Designing a minibinder against an HPt domain-containing protein from Gimesia

The chemical problem at this site is how to cover a patch of mostly hydrophobic helical surface while accommodating the acidic side chains around it. The target is an HPt domain-containing protein from Gimesia, possibly just one domain of it, and the binder has 64 residues. All structures and binding changes here are computational predictions, and none has been confirmed by measurement.

Target sequence: MSNSNTTNKAGQWHLIDGGRILDMAIGDTDFLAELIDLFLSIVPEQMCEISLAIERKDAATLAITAHGFKGTVANYTKAEPYLLLQELEDLGKSNRLQEASISYVELENEMQELISELNMFMAQVCH

Starting binder: MSPKKQMVFELLKVVIKLAKQLREAGNPSKFARELYELYAKGLEKKVKEAGVSPEEVLEMAKTI

Co-folded model of the target and the binder:
């Protein structure tokens, strides 16, 4: 049950808040893994929908999808992935799709880092 | 309250909150439904593990 790495110590995690994530699972690491797996299962679909909205210049869909995905990501991080989704939502609301493409590329990179951190976090708290 | 019963209580708070959100949404997302179902399953598991009776779960719920 002990989780020496559940608090967000300075420099250990760039993106996630380990203490918040473990609290979300009520200290149950098996349940934590199920919650993270559910989140990871929706990431490809959400990223694809954002990319298609940008490609199709669909500002309304961009804003709506980024908003919803931002809320889901907020469970795990308020760092770059969250901030980029907020930026994408705002760009959709202002119909500035050229800038959205740049933000999307940055989001792709930051989302891969978030996935990596979540996998590493699970490995530490489950083993 | 024992650690196992405390986990039941915390899970129960989350399940009640999510159930209210689903009821109020009208057309909840797939993620929202799956999240609720996952927490509900987790609650059932912890209730069984903690030996908490249905009556005790109801009493916990009244405090929320």
């Amino acid at each position: 049950m002990s989780n020496s790495n559940t608090t967000n110590k300075a420099g250990q995690w760039h993106l996630i808040d380990g203490g918040r994530i473990l609290d979300m699972a009520i200290g149950d690491t098996d349940f934590l893994a199920e919650l993270i797996d559910l989140f990871l299962s929706i990431v490809p679909e959400q990223m694809c929908e954002i990319s298609l909205a940008i490609e199709r210049k669909d500002a309304a869909t961009l804003a709506i999808t980024a908003h919803g995905f931002k809320g889901t990501v907020a469970n795990y991080t308020k760092a770059e992935p969250y901030l980029l989704l907020q930026e994408l939502e705002d760009l959709g609301k202002s119909n500035r799709l050229q800038e959205a493409s740049i933000s999307y590329v940055e989001l792709e990179n930051e989302m891969q880092e978030l996935i990596s951190e979540l996998n590493m976090f699970m490995a530490q708290v489950c083993h | 309250m024992s650690p196992k019963k405390q986990m039941v209580f915390e899970l129960l708070k989350v399940v009640i909150k999510l159930a209210k959100q689903l009821r109020e949404a009208g057309n909840p997302s797939k993620f929202a439904r799956e999240l609720y179902e996952l927490y509900a399953k987790g609650l059932e598991k912890k209730v069984k593990e903690a030996g908490v009776s249905p009556e005790e779960v109801l009493e916990m719920a009244k405090t929320i």

In the starting model, the binder's second helix lies against target F31, E34, L35, L38, I42 and T72, and its first helix meets I26 in a target loop. Binder K41 and K46 form salt bridges with target E34 and D28, respectively. Both chains have an F31, E34, L35 and L38, so watch which is meant. Changes are always in the binder, and each mutant is compared with the baseline, the best design so far.

1. The thing to know about L18A is that it is predicted to weaken the interaction. Binder L18, in the first helix, makes no stable target contact, yet the alanine mutant cannot be placed with confidence. Perhaps the leucine supports the binder's own fold.

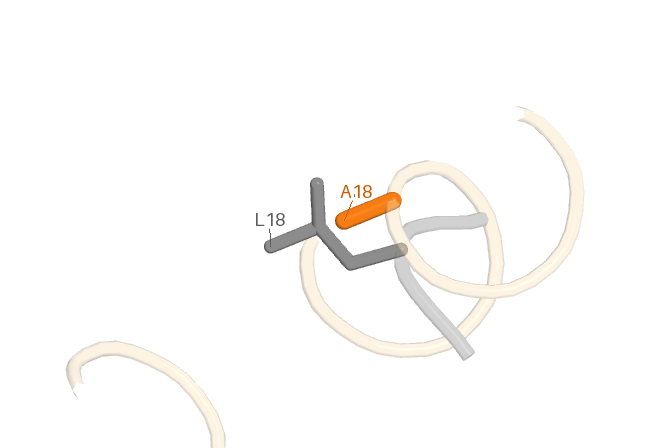
L18A has no target residue close enough to draw; close-ups show old side chains in gray, new ones in orange and target residues in blue. The close-ups each come from a single predicted structure, whose polar contacts are dashed; some don't hold up in repeat predictions, and the text doesn't count them.

2. The binder is altered by M7L and F31L, and its predicted grip is much loosened. Binder M7 rests on target I26, while binder F31 spans target L38, I42 and T72. The mutant has no reliable bound position. Leucine may be too small to replace the ring, although M7L could also contribute.

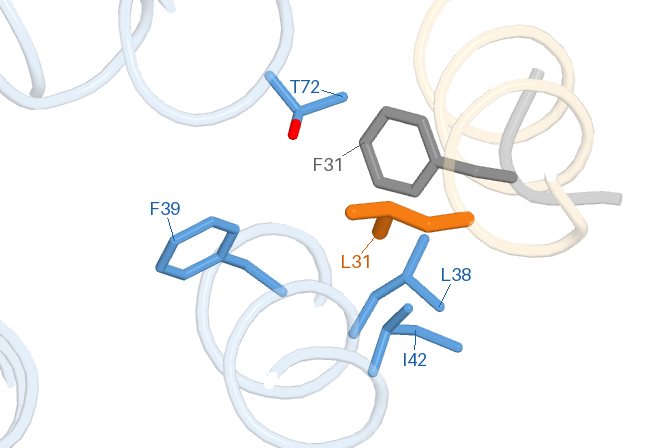
F31L with target L38, F39, I42 and T72.

3. The model estimates that L38F greatly diminishes binding. Binder L38, in the second helix, nestles against target E34, L35 and L38, and with phenylalanine the placement becomes uncertain. Both side chains are hydrophobic, so the likely trouble is the ring's size and shape.

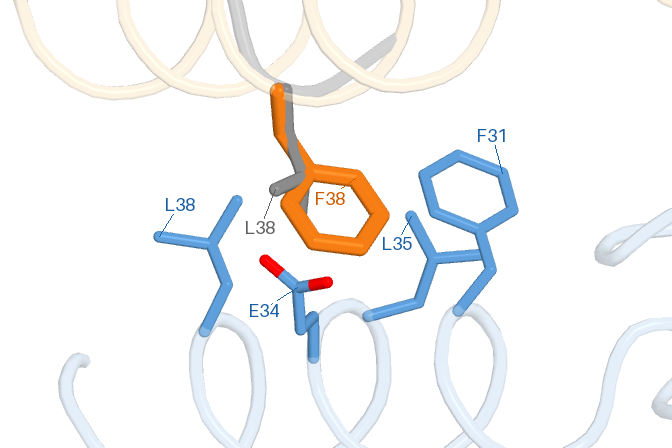
L38F laid onto the earlier design's pose, with target F31, E34, L35 and L38.

4. What matters about E10M with F31K is that it sharply weakens the predicted interaction. Binder E10 only grazes target I26, whereas F31 covers target L38, I42 and T72. No convincing complex emerges. Putting a charge on that nonpolar surface is the likelier culprit, though neither change is tested alone.

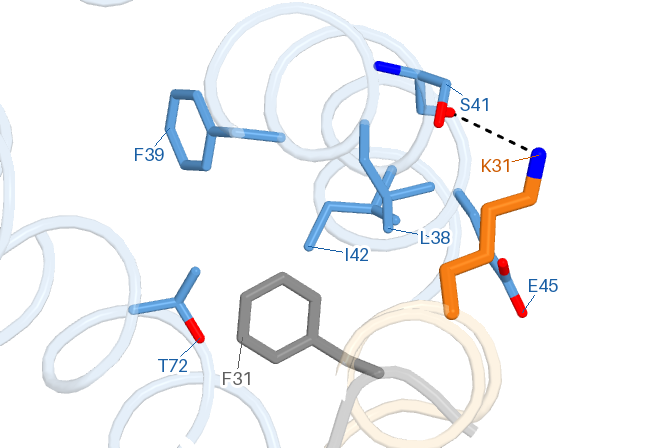
F31K with target L38, F39, S41, I42, E45 and T72.

5. With L35Y and K46H, the binder's modelled grip becomes far looser. Binder L35 leans on target L38, and K46 pairs with target D28. The mutant's docking is unresolved. Tyrosine may crowd the interface, and a mostly neutral histidine would be a poorer partner for aspartate.

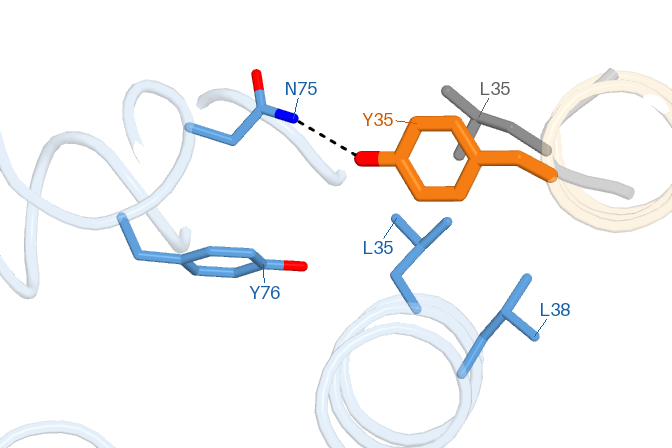
L35Y with target L35, L38, N75 and Y76.

6. By the model's estimate, L11V with L38K reduces binding severely. Valine shortens the side chain that reaches target I26, and lysine brings a charge against target L35 and L38. No dependable pose remains, so nothing suggests that nearby target E34 compensates for that charge.

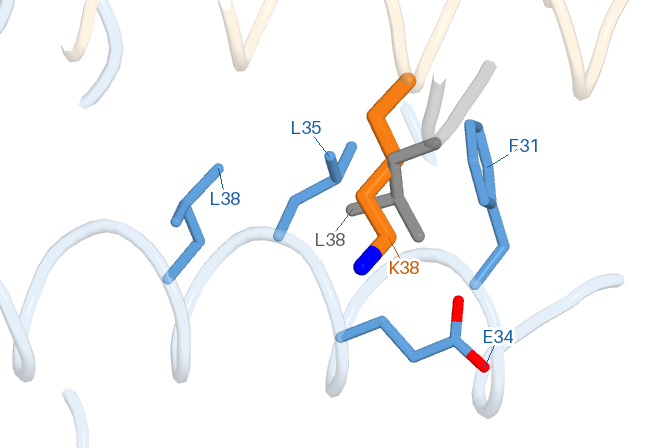
L38K with target F31, E34, L35 and L38.

7. The point about F9Y and L58E is that together they strengthen the predicted interaction. These positions, in the first and third helices, have no lasting target contact before or after. Both become more polar, but the contacts don't explain the gain. The baseline now carries both changes.

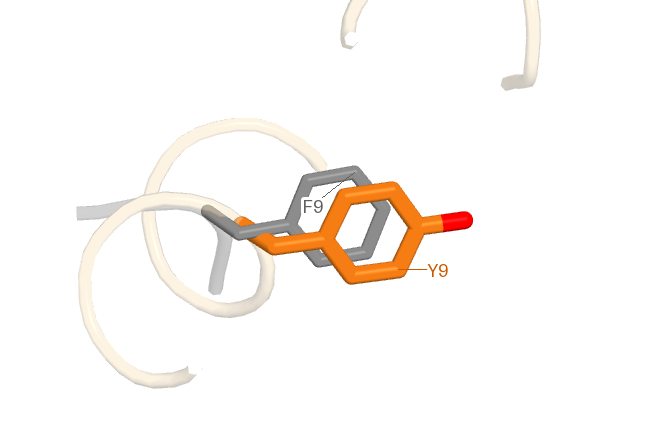
F9Y, with no target residue near enough to draw.

8. The baseline is altered by L38I, and its expected grip is loosened. Isoleucine keeps leucine's contacts with target E34, L35 and L38 and adds target F31, which binder L11 now touches too. Extra contacts evidently need not mean a better fit. Isoleucine branches next to the backbone, which may suit this helical position less well.

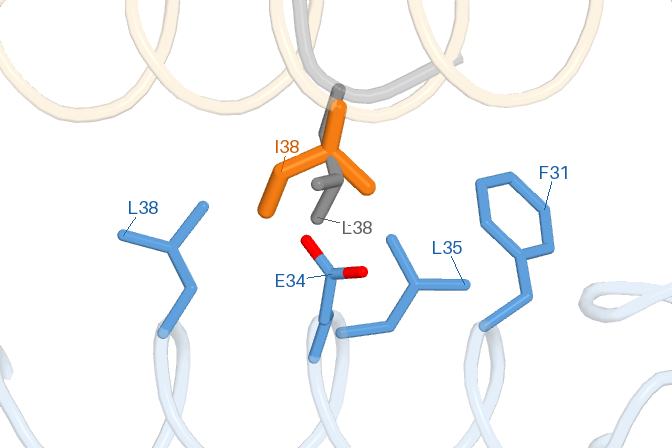
L38I with target F31, E34, L35 and L38.

9. The model estimates that E34V with K46Y cuts binding drastically. Binder E34 lies against target L38 and K46 pairs with target D28, but the mutant finds no trustworthy position. Valine's modest helix propensity and the lost positive charge are both possible causes.

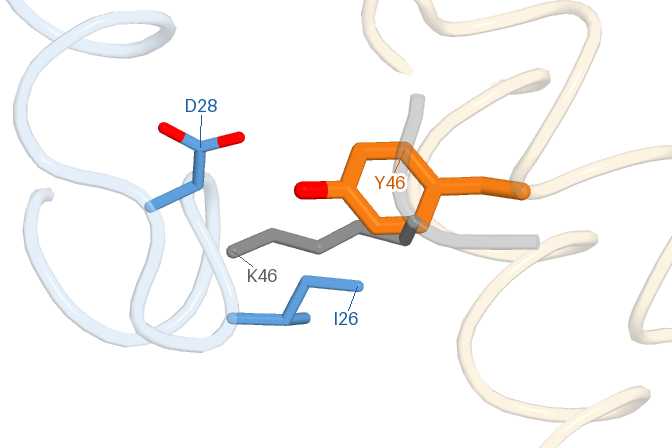
K46Y with target I26 and D28.

10. The thing to know about K17E with G42A is that it is predicted to strengthen the interaction. Binder position 17 stays off the target, while the new methyl at 42 reaches target F31. Binder K41 gains a salt bridge with target E34, and K46 loses its hold on target D28. Alanine plausibly fills a gap and steadies the second helix, but its share of the gain is not isolated. Both changes join the baseline.

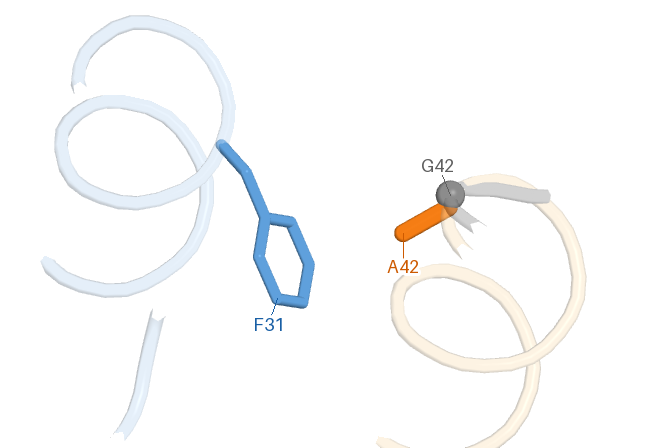
G42A with target F31.

11. The binder takes E34Y and K46F, and its predicted grip stays about as it was. Tyrosine touches target L38, as glutamate does. Phenylalanine settles on target I26 and D28, which lysine only brushes in this baseline, while binder F31 loses target I42. Gains and losses may cancel, and the baseline stands.

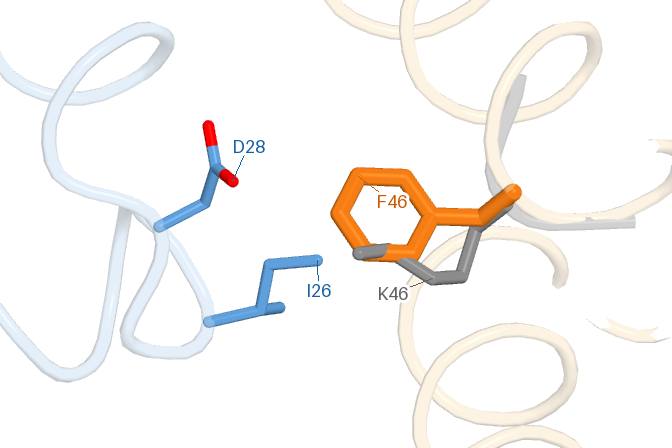
K46F with target I26 and D28.

12. The model estimates that F31Y with Y39W leaves binding essentially unchanged. Binder Y31 still covers target L38, I42 and T72. Binder W39 keeps target F31 and L35 and trades the hydrogen bond to target M24's backbone for packing against that residue. Both positions seem to accept another aromatic, but neither change is kept.

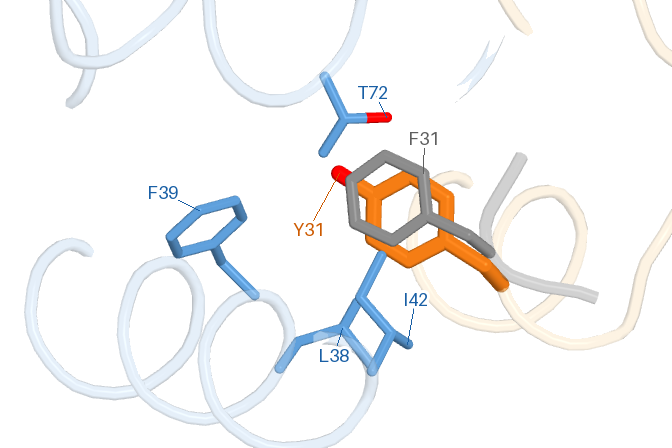
F31Y with target L38, F39, I42 and T72.

13. What matters about L35A is that it greatly weakens the predicted interaction. Leucine sits against target L38, which alanine can hardly reach. Binder F31 picks up target F39 and K46 regains target D28, without making up the loss. This single change suggests that leucine's nonpolar bulk is needed here.

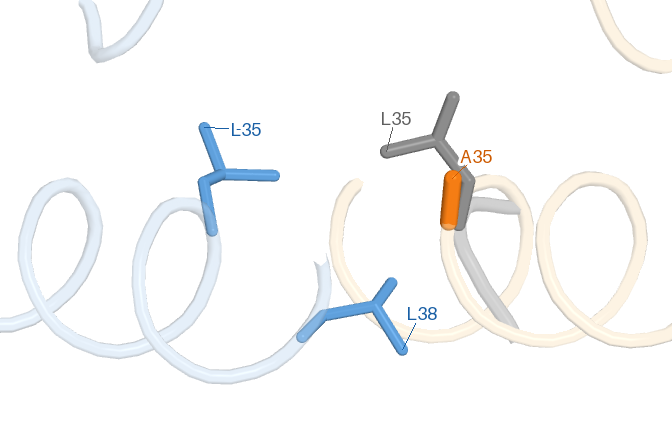
L35A with target L35 and L38.

14. The binder is altered by L38N and K41L, and its computed grip slackens severely. Asparagine sets a polar amide against target L35 and L38, while leucine at 41 cannot keep the salt bridge to target E34. The bound arrangement becomes uncertain, and either loss could be responsible.

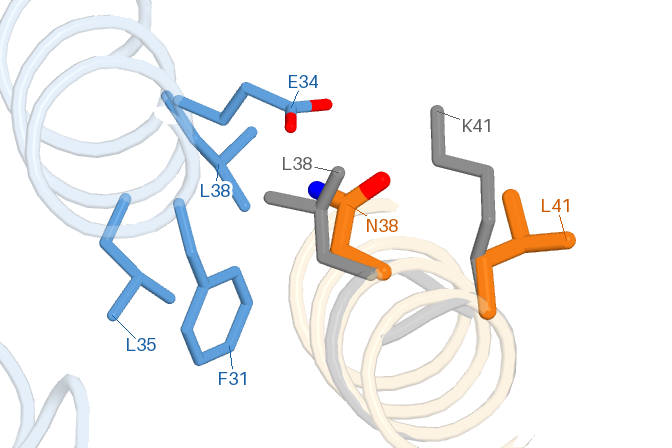
L38N and K41L laid onto the earlier design's pose, with target F31, E34, L35 and L38.

15. By the model's estimate, E10K with Y39F makes little difference to binding. Binder position 10 goes from skimming target I26 to forming a salt bridge with target D23. Binder F39 retains target F31 and L35 but lacks the hydroxyl that bonds to target M24. Either that bond matters little or the new bridge offsets it. The baseline stays.

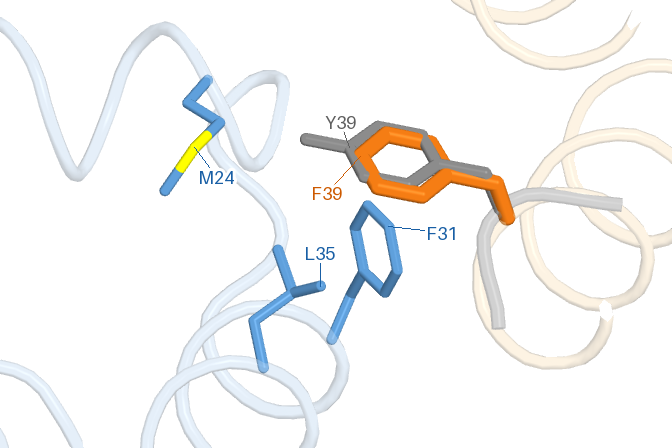
Y39F with target M24, F31 and L35.

16. The point about L11F is that it strengthens the predicted interaction. Leucine touches target I26, while phenylalanine reaches target F31 as well. Binder E10 now rests on target I26, binder L38 meets target F31, and K46 replaces K45 as the partner of target D28. The larger ring probably fills space between the target's loop and helix. It enters the baseline.

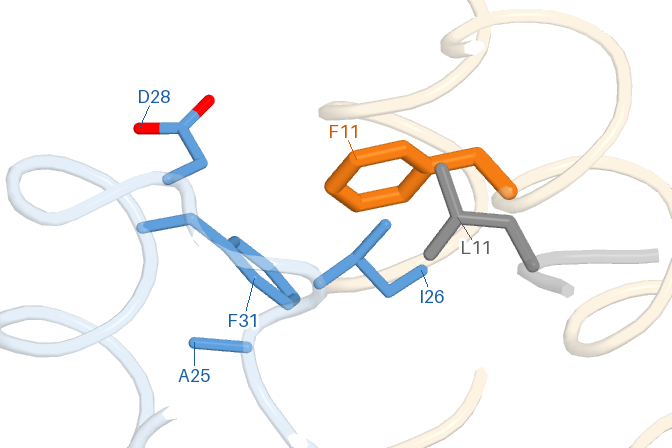
L11F with target A25, I26, D28 and F31.

17. With L38E and K45N, the binder's expected grip is far looser. Binder L38 is bedded against target F31, E34, L35 and L38, whereas K45 scarcely meets target E34. The mutant cannot be docked reliably. A partly buried carboxylate beside target E34 is the more plausible cause.

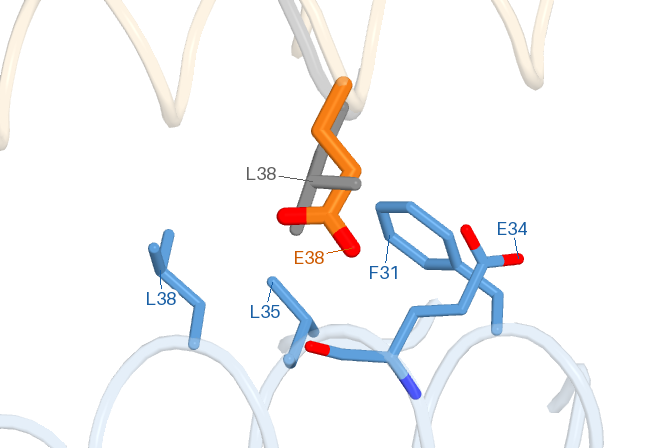
L38E laid onto the earlier design's pose, with target F31, E34, L35 and L38.

18. The model estimates that L38W with Y39M diminishes binding greatly. Tryptophan is much bulkier than leucine, and methionine gives up both the ring against target F31 and L35 and the hydrogen bond to target M24. No credible pose results. Crowding would agree with L38F, but the two changes cannot be separated.

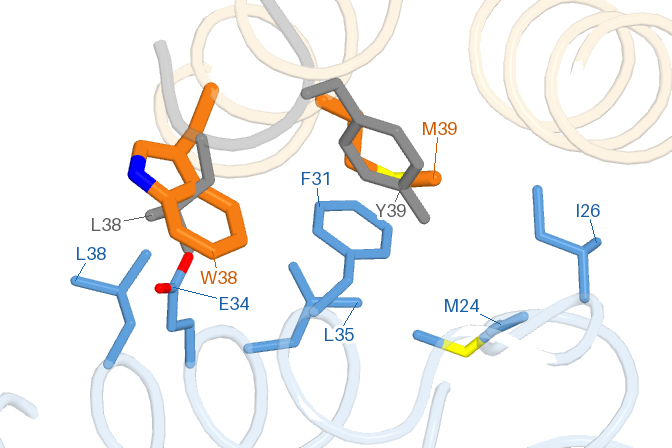
L38W and Y39M with target M24, I26, F31, E34, L35 and L38.

The best design overall is mutant 16, which carries F9Y, L11F, K17E, G42A and L58E. It has a confidently modelled interface and is predicted to bind far better than the starting design.

Final binder: MSPKKQMVYEFLKVVIELAKQLREAGNPSKFARELYELYAKALEKKVKEAGVSPEEVEEMAKTI

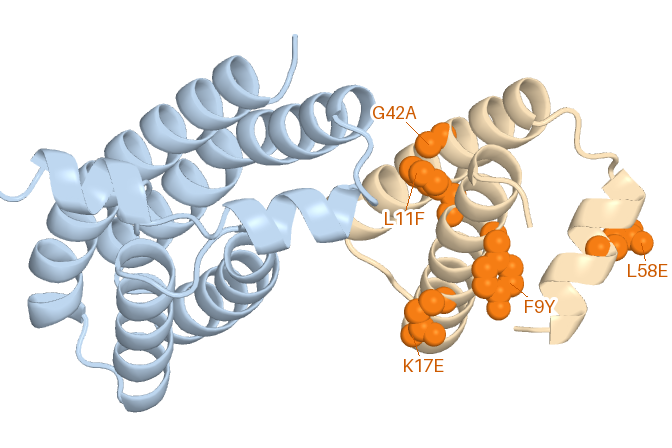
The final complex, with the target in pale blue, the binder in pale orange and side chains that differ from the start as orange spheres.

For this target, the predictions favor a closely fitted hydrophobic face. That means leucine at binder 35 and 38, against the target's own leucines, and aromatics at binder 31, over target L38, I42 and T72, and at binder 39, over target F31 and L35. They also favor phenylalanine at binder 11, spanning target I26 and F31. Alanine at binder 42 adds to the cover of target F31, though the evidence for it comes from a paired change.

At the rim, the best design keeps binder M7 on target I26 and K46 paired with target D28, but individual salt bridges come and go and look less decisive than the packing. The predictions argue against shrinking binder L35, trimming L18 even though it lies off the interface, and, more tentatively, giving up the rings at binder 31 and 39. Above all, they favor leaving binder L38 alone: every mutant replacing it fares worse, whether the substitute is aromatic, polar, charged or simply isoleucine.